Side-chain changes in a nanobody designed against a glutamine amidotransferase

The target was a glutamine amidotransferase from the Terrabacteria group, possibly a single domain of it: MKPIIGVIPLWDDEKESIWMLPDYMNVLEDNNAIPIMFPLSTDKTNLDRCYDMVDGILFTGGHDINPKLYNQEKKEVCGVQCDKRDEMESYLFKKAIKDDKPILGICRGIQLFNALLGGTLYQDLPTEHSSEIKHTMIKPYNRGIHSVDILKSTPLYKIIDVDKLSVNSYHHQAIKDLAPSLVANAISEDGLIEAISMPNKKFVMAVQWHPEFLWKNSKENNLIIAEFIKYATK

The starting nanobody, numbered sequentially along its chain, was: QVQLQESGGGLVQPGGSLRLSCAASGSDFEEYVFGWYRQPPGKQREWVATIGIGGFTNYADSVKGRFAISRDNAKNTVYLQMNDLKPEDTAVYYCNAISATDSSWGQGTQVTVSS

Co-folded model of the target and the binder:
């Protein structure tokens, strides 16, 4: 039976609207899952009902995370937050970890997982981690722009079976201090942690790049999604 | 879990050189990505250099051409050769090691560049 994957909605501040990038949904459907979008809601009763309907959760990209979630003051270089997303996703994440429900984080998602588990973030890479590697690329996003080392003996290495992967990049924040309960799976050539997993769970993984723009032409990026769906399948 | 011990810091005049060492113990050294970071007075910790498992190196723009990171797998030691030092390089320098099972920091070594 195809698993149902709950997908965290995007928020557009200007249009005051919930929206979704098609490839978050398409990559799941192409891997034999049924994607459904959660409401953007902080009502825990409603969230519990939606949570119980899904076999796994995909945490999408989006707004910068509120620095208070990792015990820091907001710097001027930190972008705009979405408080509803922070609250909703914090609730769903905590519930999923407790229940051992499969979850995958993309971009914002890796940052959120780290922050909620006690790690910290760089609030702006150009000012806090200056490097010749560009982490905010220009379109098109369906191409690699820098490399990450895939660490041996990690779940990611077992999934994609390569020592190095060329990835896209569209983020100005990144993991600074890794949460103690997480392990690094991939590291950029300028030392940023770009993939993580949580040991002793069915599937808790996150990546800093955007496999949802790469999967059509990248076997390795598709395998990440396929493995997530595998663990969401009963 | 790897234990990291930095050494080689000190006081040096502008234009001078220092070599920092980071001795690693308790783990498979060759499975780690190593980095040097520094914390200048009154500032947050900033990245300096990374050396990957395969030995490829990358550097922050502010030190490129002046600093060199290296690793000696036989001695379980990572080095940071710092040349043409400037007052702006004054900081506590930290070694960092990351593997599939471990993320560790040393306690730091002070580098002061002053005339």
């Amino acid at each position: 039976m195809k698993p149902i994957i709950g997908v965290i909605p995007l928020w557009d501040d200007e249009k005051e609207s919930i929206w979704m990038l098609p490839d978050y949904m398409n990559v799941l459907e192409d891997n034999n899952a049924i994607p459904i979008m959660f409401p953007l809601s902080t009502d825990k009763t409603n969230l519990d009902r939606c949570y119980d309907m899904v076999d796994g959760i995909l945490f999408t990209g989006g707004h910068d995370i509120n620095p208070k979630l990792y015990n820091q003051e907001k710097k001027e270089v930190c972008g705009v937050q979405c408080d509803k997303r922070d609250e909703m996703e914090s609730y769903l994440f905590k519930k999923a970890i407790k229940d051992d429900k499969p979850i995958l984080g993309i971009c914002r998602g890796i940052q959120l997982f780290n922050a909620l588990l006690g790690g910290t973030l760089y609030q702006d890479l150009p000012t806090e981690h200056s490097s010749e590697i560009k982490h905010t690329m220009i379109k098109p996003y369906n191409r690699g722009i820098h490399s990450v080392d895939i660490l041996k003996s990690t779940p990611l290495y077992k999934i994609i079976d390569v020592d190095k992967l060329s990835v896209n990049s569209y983020h100005h924040q990144a993991i600074k201090d890794l949460a103690p309960s997480l392990v690094a799976n991939a590291i950029s050539e300028d030392g940023l942690i770009e993939a993580i997993s949580m040991p002793n769970k069915k599937f808790v993984m996150a990546v800093q790049w955007h496999p949802e723009f790469l999967w059509k032409n990248s076997k390795e990026n598709n395998l990440i999604i396929a493995e997530f769906i595998k663990y969401a399948t009963k | 879990q790897v234990q990291l011990q930095e050494s080689g810091g000190g006081l040096v005049q502008p234009g001078g050189s220092l070599r920092l060492s980071c001795a690693a113990s308790g783990s498979d050294f060759e499975e780690y990505v190593f980095g040097w970071y520094r914390q200048p007075p009154g500032k947050q910790r900033e990245w300096v250099a990374t050396i990957g498992i395969g030995g490829f190196t990358n550097y922050a723009d502010s030190v490129k051409g002046r600093f060199a990171i290296s690793r000696d797998n036989a001695k379980n030691t990572v080095y940071l050769q710092m040349n043409d030092l400037k007052p702006e390089d004054t900081a506590v320098y930290y070694c960092n090691a990351i593997s599939a099972t471990d993320s560790s920091w040393g306690q730091g070594t002070q580098v002061t560049v002053s005339s």

All structures and outcomes here were computed, and no statement about binding rests on an experiment.

The first candidate, I98W in CDR3, was predicted to weaken binding sharply. The binder's Ile98 had rested against target Ile187 and Ile193, and with tryptophan there the nanobody could not be placed reliably. The rigid indole was probably too broad for that hydrophobic patch. The starting design remained the baseline.

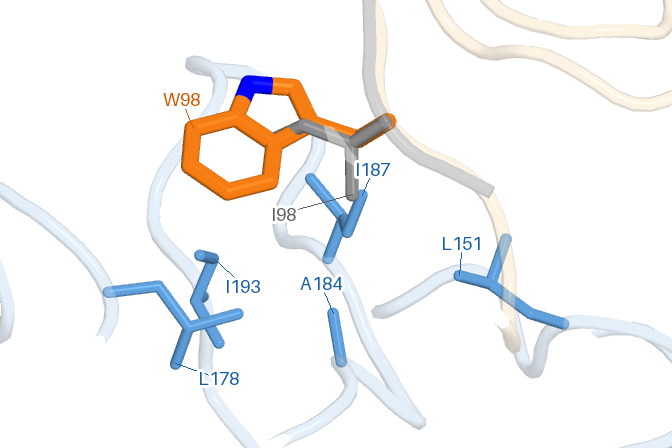
I98W is overlaid on the earlier pose near target Ile187 and Ile193, with the old side chain gray, the new one orange and target residues blue. Each close-up shows one of several predicted models, with close polar atoms joined by dashes; some don't hold up in repeat predictions, and the text doesn't count them.

Pairing S99M with A100T, also in CDR3, gave a predicted loss. Binder Ser99 had only grazed target Leu151 and Ala184, while Ala100 lay against target Ser153. Both replacements added bulk, but no dependable complex emerged, and neither could be blamed individually.

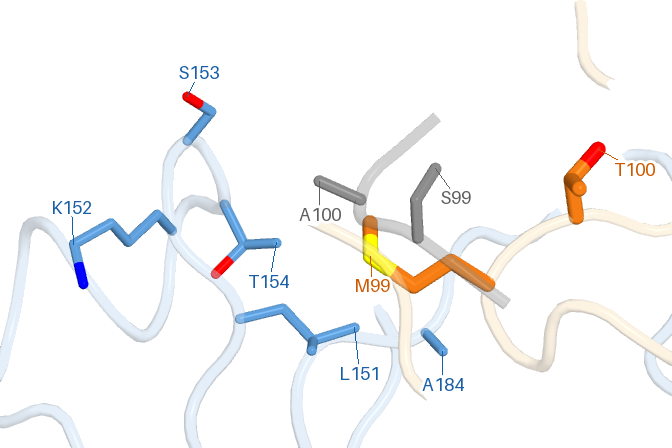
S99M and A100T are overlaid on the earlier pose beside target Leu151, Ser153 and Ala184.

A100W came out far behind in the prediction. Where the alanine's methyl had met target Ser153, there may have been no room for an indole, and the binding mode again became uncertain.

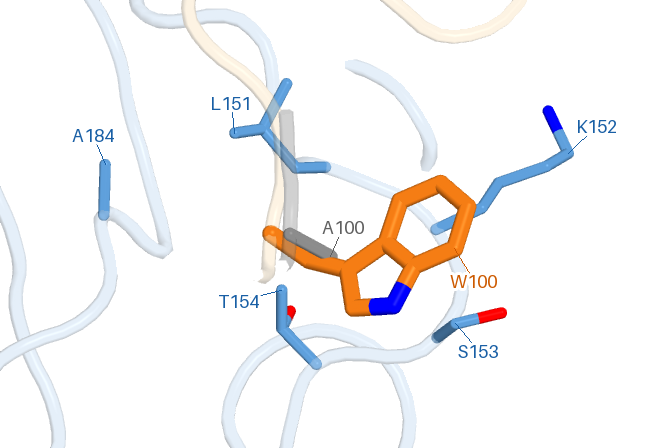
A100W is overlaid on the earlier pose near target Lys152, Ser153 and Thr154.

Combining F56Y in CDR2 with A100W was predicted to weaken binding. Binder Phe56 had made only glancing contact with target Lys164. The deficit was smaller than with A100W alone, but without a trustworthy structure the tyrosine's contribution could not be explained.

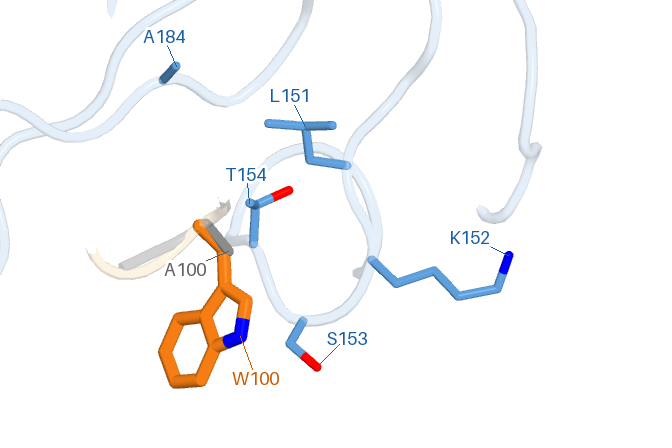
A100W is shown with target Leu151 through Thr154 and Ala184.

F56T produced a large predicted gain and became the baseline. Whereas phenylalanine had merely brushed target Lys164, threonine settled against target Glu189. Binder Thr50 also gained contact with target Asp190, and framework Asp61 formed a main-chain hydrogen bond with target Ser130. A compact polar residue probably suited this charged surface and let its neighbours seat more closely.

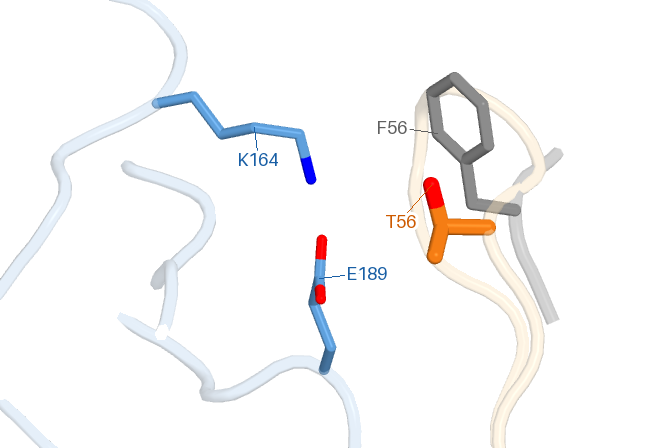
F56T is shown with target Lys164 and Glu189.

I53L in CDR2 left predicted binding essentially unchanged and was not kept. Isoleucine had skimmed target Asp149 and Leu151; leucine made a backbone hydrogen bond to the former and packed against the latter. Binder Glu31, however, lost contact with target Lys152, perhaps cancelling the benefit.

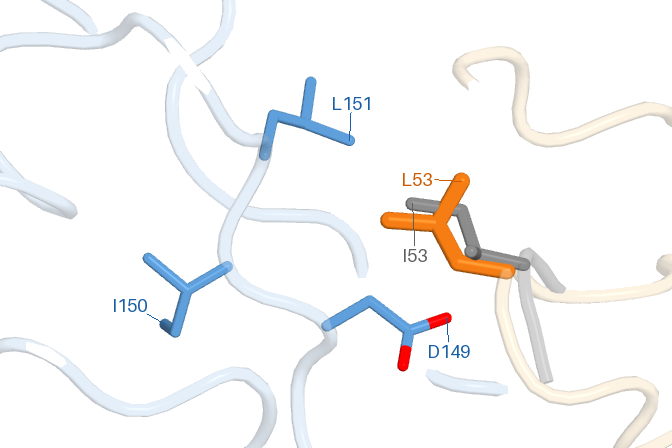
I53L is shown beside target Asp149, Ile150 and Leu151.

With A100M, the prediction fell far behind the baseline. Methionine exchanged the contact with target Ser153 for Thr154 and Val183, and its backbone bonded to that of target Ala184. The whole nanobody shifted, gaining framework contacts around target His129 but losing the salt bridge from binder Arg45 to target Asp177 and the packing of binder Thr50 on target Gly191. Accommodating the longer side chain apparently cost more than it returned.

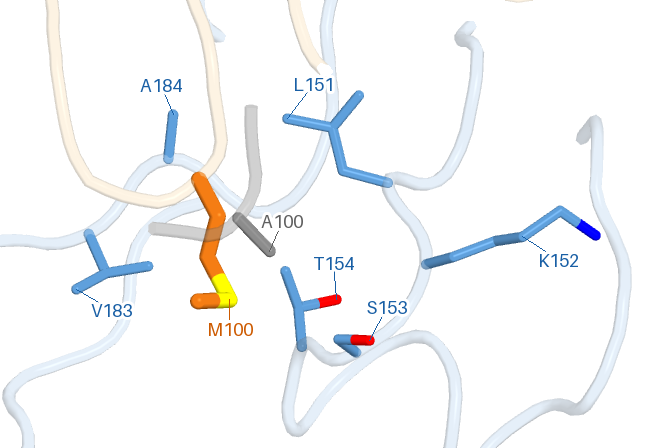
A100M is shown with target Ser153, Thr154, Val183 and Ala184.

N58A in CDR2 was predicted to strengthen binding and joined F56T in the baseline. Asparagine had touched target Glu189 and Asp190 and hydrogen-bonded to the Glu189 backbone; alanine kept only the Asp190 contact. Binder Thr56 gained a hydrogen bond to target Lys164, although binder Glu31 left target Lys152. Trimming the side chain may have let CDR2 fit better as a whole.

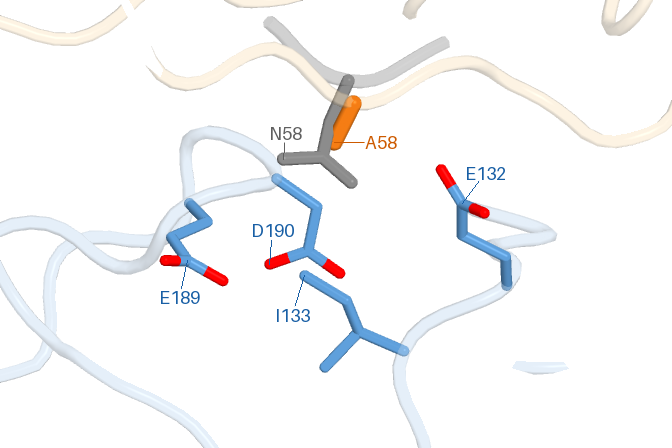
N58A is shown among target Glu132, Ile133, Glu189 and Asp190.

S99F brought a large predicted loss. Like serine, phenylalanine hardly engaged target Leu151, and it only brushed Lys152 and Ser153. Binder Glu31 regained target Lys152, but binder Ala100 came away from target Ser153. The ring seemed to disturb CDR3 without finding a place to bury itself.

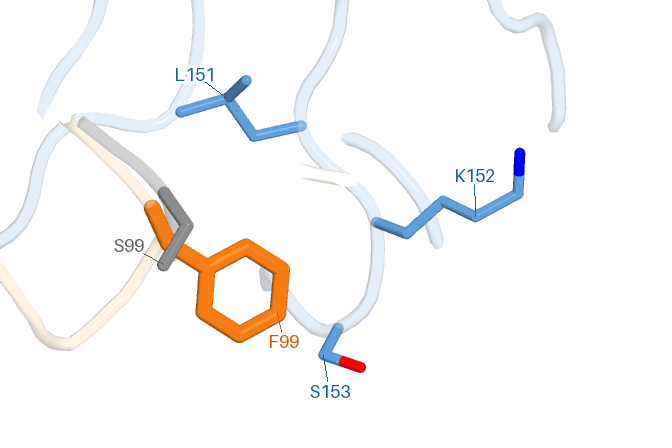
S99F is shown beside target Leu151, Lys152 and Ser153.

A58R was predicted to weaken binding greatly. Arginine kept the contact with target Asp190, reached Ile133 and formed a salt bridge with Glu189, while the binder framework picked up new hydrogen bonds. Yet the bonds from binder Ile53, Thr56 and Asp61 to target Asp149, Lys164 and the Ser130 backbone, respectively, disappeared. An attractive local charge pair probably came at the expense of the wider fit.

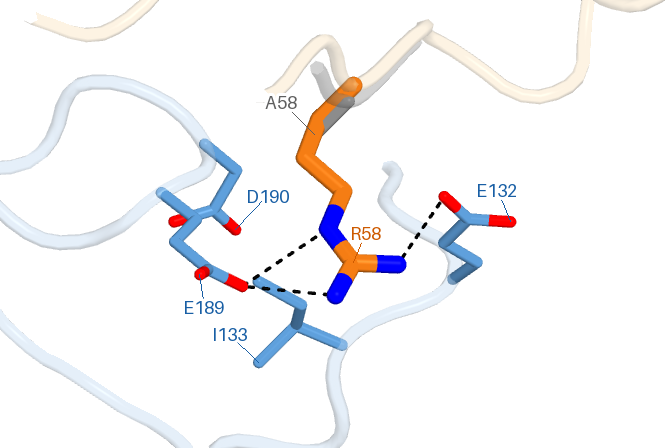
A58R is shown with target Ile133, Glu189 and Asp190.

Together, G54S and T56S in CDR2 came out far behind in the prediction. Binder position 54 had no consistent target contact before or after. Ser56 lost threonine's hydrogen bond to target Lys164 and its packing on Glu189, and the nanobody moved, rearranging the contacts of framework Trp47. Either the missing threonine methyl or the loss of glycine's backbone freedom could have been responsible.

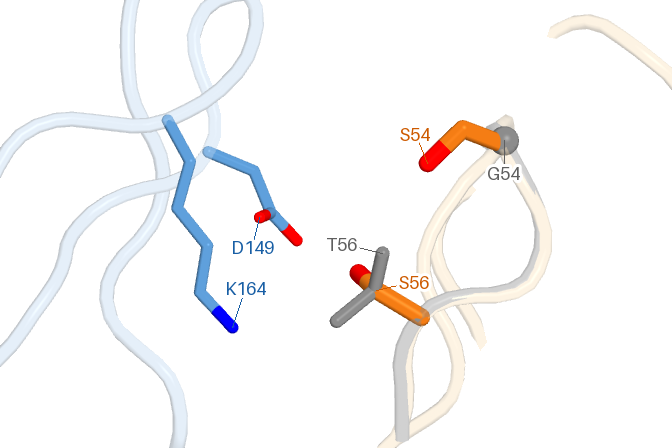
G54S and T56S are shown near target Asp149 and Lys164, with the old binder overlaid on the new pose.

The CDR1 change V33L led to a steep predicted loss. Leucine lay against target Ile187 just as valine had, but binder Ile53 and Thr56 lost their hydrogen bonds to target Asp149 and Lys164. Its extra reach may have propped CDR2 away from the surface.

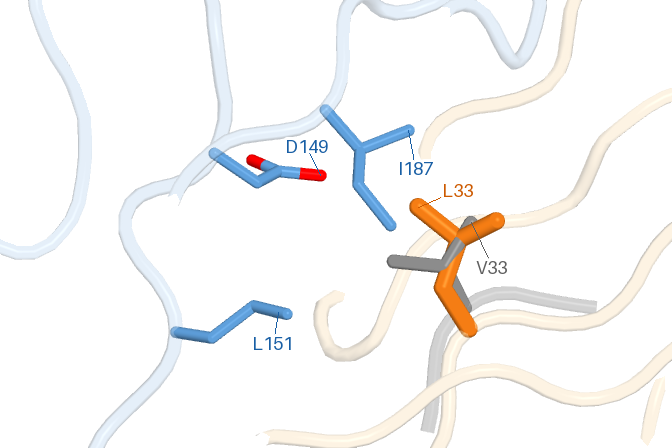
V33L is shown with target Asp149, Leu151 and Ile187.

I53F came out behind in the prediction. The ring packed against target Asp149 and Leu151, but the backbone hydrogen bond to Asp149 vanished, as did the bond from binder Thr56 to target Lys164. Since leucine had been neutral on an earlier baseline, this site seemed to accept an aliphatic side chain more readily than an aromatic one.

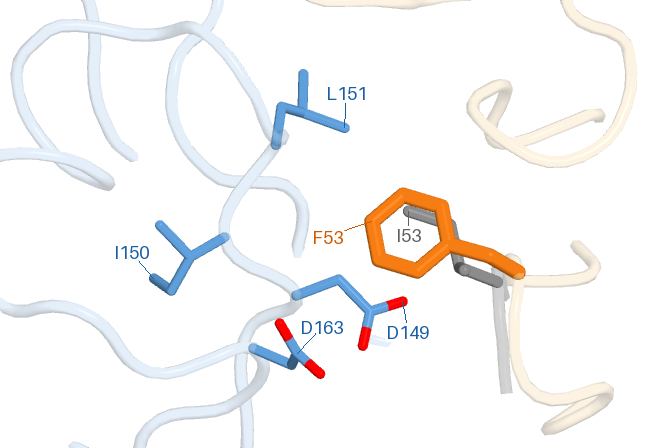
I53F is shown near target Asp149, Leu151 and Asp163.

The CDR3 pair I98R and S103N gave a predicted gain, and both entered the baseline. Ile98 had by then been touching only target Ile187, whereas arginine covered Ile193 too, plausibly using its flexible aliphatic stem. Binder position 103 made no lasting contact in either form. Elsewhere, binder Ala58 gained target Ile133 and Glu189, and binder Tyr59 formed a main-chain hydrogen bond with target Glu132, though binder Ala100 left target Ser153. The contacts pointed toward arginine, but neither change was tested alone.

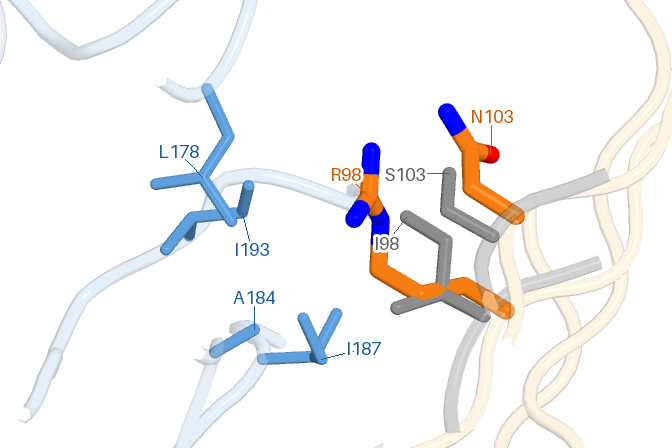
I98R and S103N are shown with target Leu178, Ala184, Ile187 and Ile193.

G52L in CDR2 with S99T in CDR3 was predicted to weaken binding substantially. Glycine had scarcely reached target Asp149, while leucine packed against Asp149, Ser188 and Glu189. Binder position 99 still only grazed target Leu151, and CDR3 gained contacts with target Val183 and Ala184. These added contacts did not explain the loss, which could not be assigned to either change.

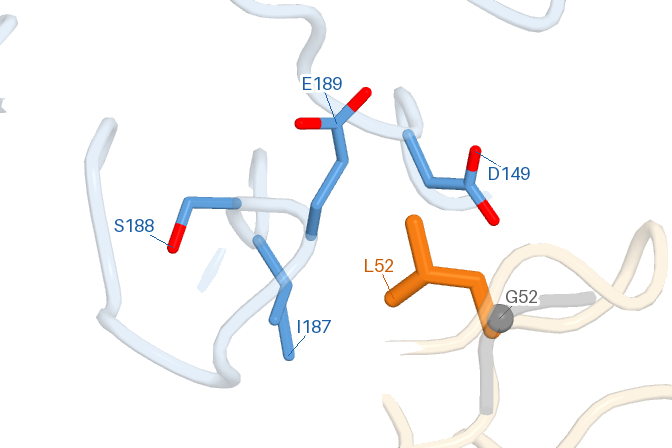
G52L is shown among target Asp149, Ile187, Ser188 and Glu189.

T50Y with Y59F, both in CDR2, fell far behind in the prediction. Tyr50 retained threonine's contacts with target Glu189 through Gly191, adding Ile187 and a hydrogen bond to Asp149. However, binder Ile53 lost its own bond to that aspartate, binder Ala58 left target Glu189, and Phe59 kept only part of tyrosine's backbone bonding to target Glu132. Crowding by Tyr50 was plausible, but the changes were not separated.

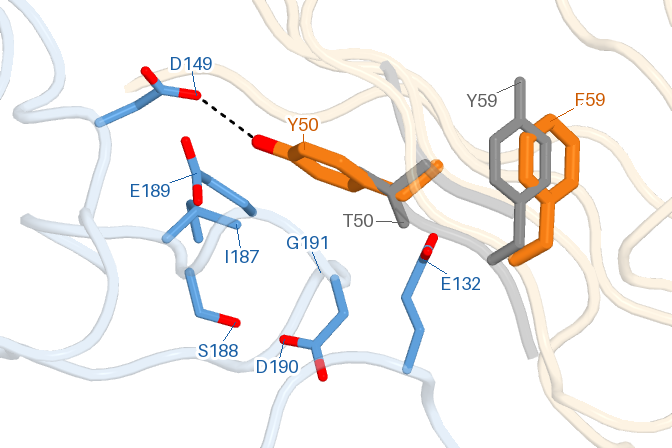
T50Y and Y59F are shown with target Glu132, Asp149 and Ile187 through Gly191.

The best design carried F56T, N58A, I98R and S103N, and came out far ahead of the start in the prediction, with a confidently modelled interface. Its sequence was: QVQLQESGGGLVQPGGSLRLSCAASGSDFEEYVFGWYRQPPGKQREWVATIGIGGTTAYADSVKGRFAISRDNAKNTVYLQMNDLKPEDTAVYYCNARSATDNSWGQGTQVTVSS

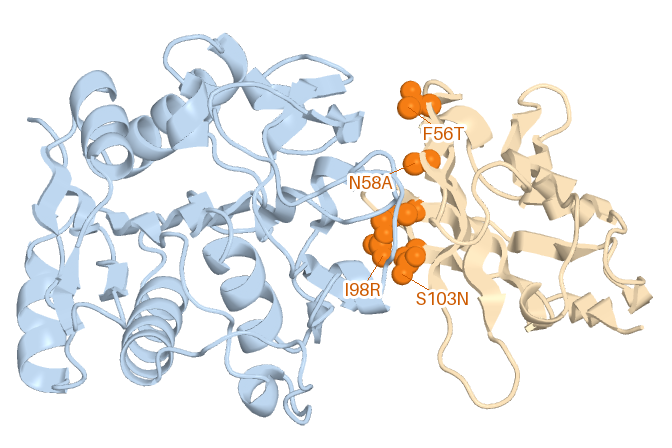
The final complex is shown with the target pale blue, the binder pale orange and the side chains that differ from the start as orange spheres.

Against this target, the predictions favored a compact CDR2 lying close to the target's Glu189–Gly191 loop. That meant threonine at binder position 50, alanine at 58, and a threonine at 56 able to hydrogen-bond to target Lys164, with the backbone of an aliphatic residue at 53 meeting target Asp149. Binder Trp47, Tyr59 and Asp61 held the target's His129–Glu132 stretch through aromatic packing and hydrogen bonds, supported by a salt bridge from binder Lys64 to target Glu132. The hydrophobic patch at target Ile187 and Ile193 was best served by valine at binder position 33 and a nonaromatic side chain at 98, with arginine favored in company with Asn103.

The predictions argued against extra bulk at binder positions 33, 58, 99 and 100 and against rings at 53 and 98. Less certainly, they favored keeping the glycines at 52 and 54. Above all, they disfavored larger side chains that gained local contacts while breaking CDR2's hydrogen bonds to target Asp149 and Lys164.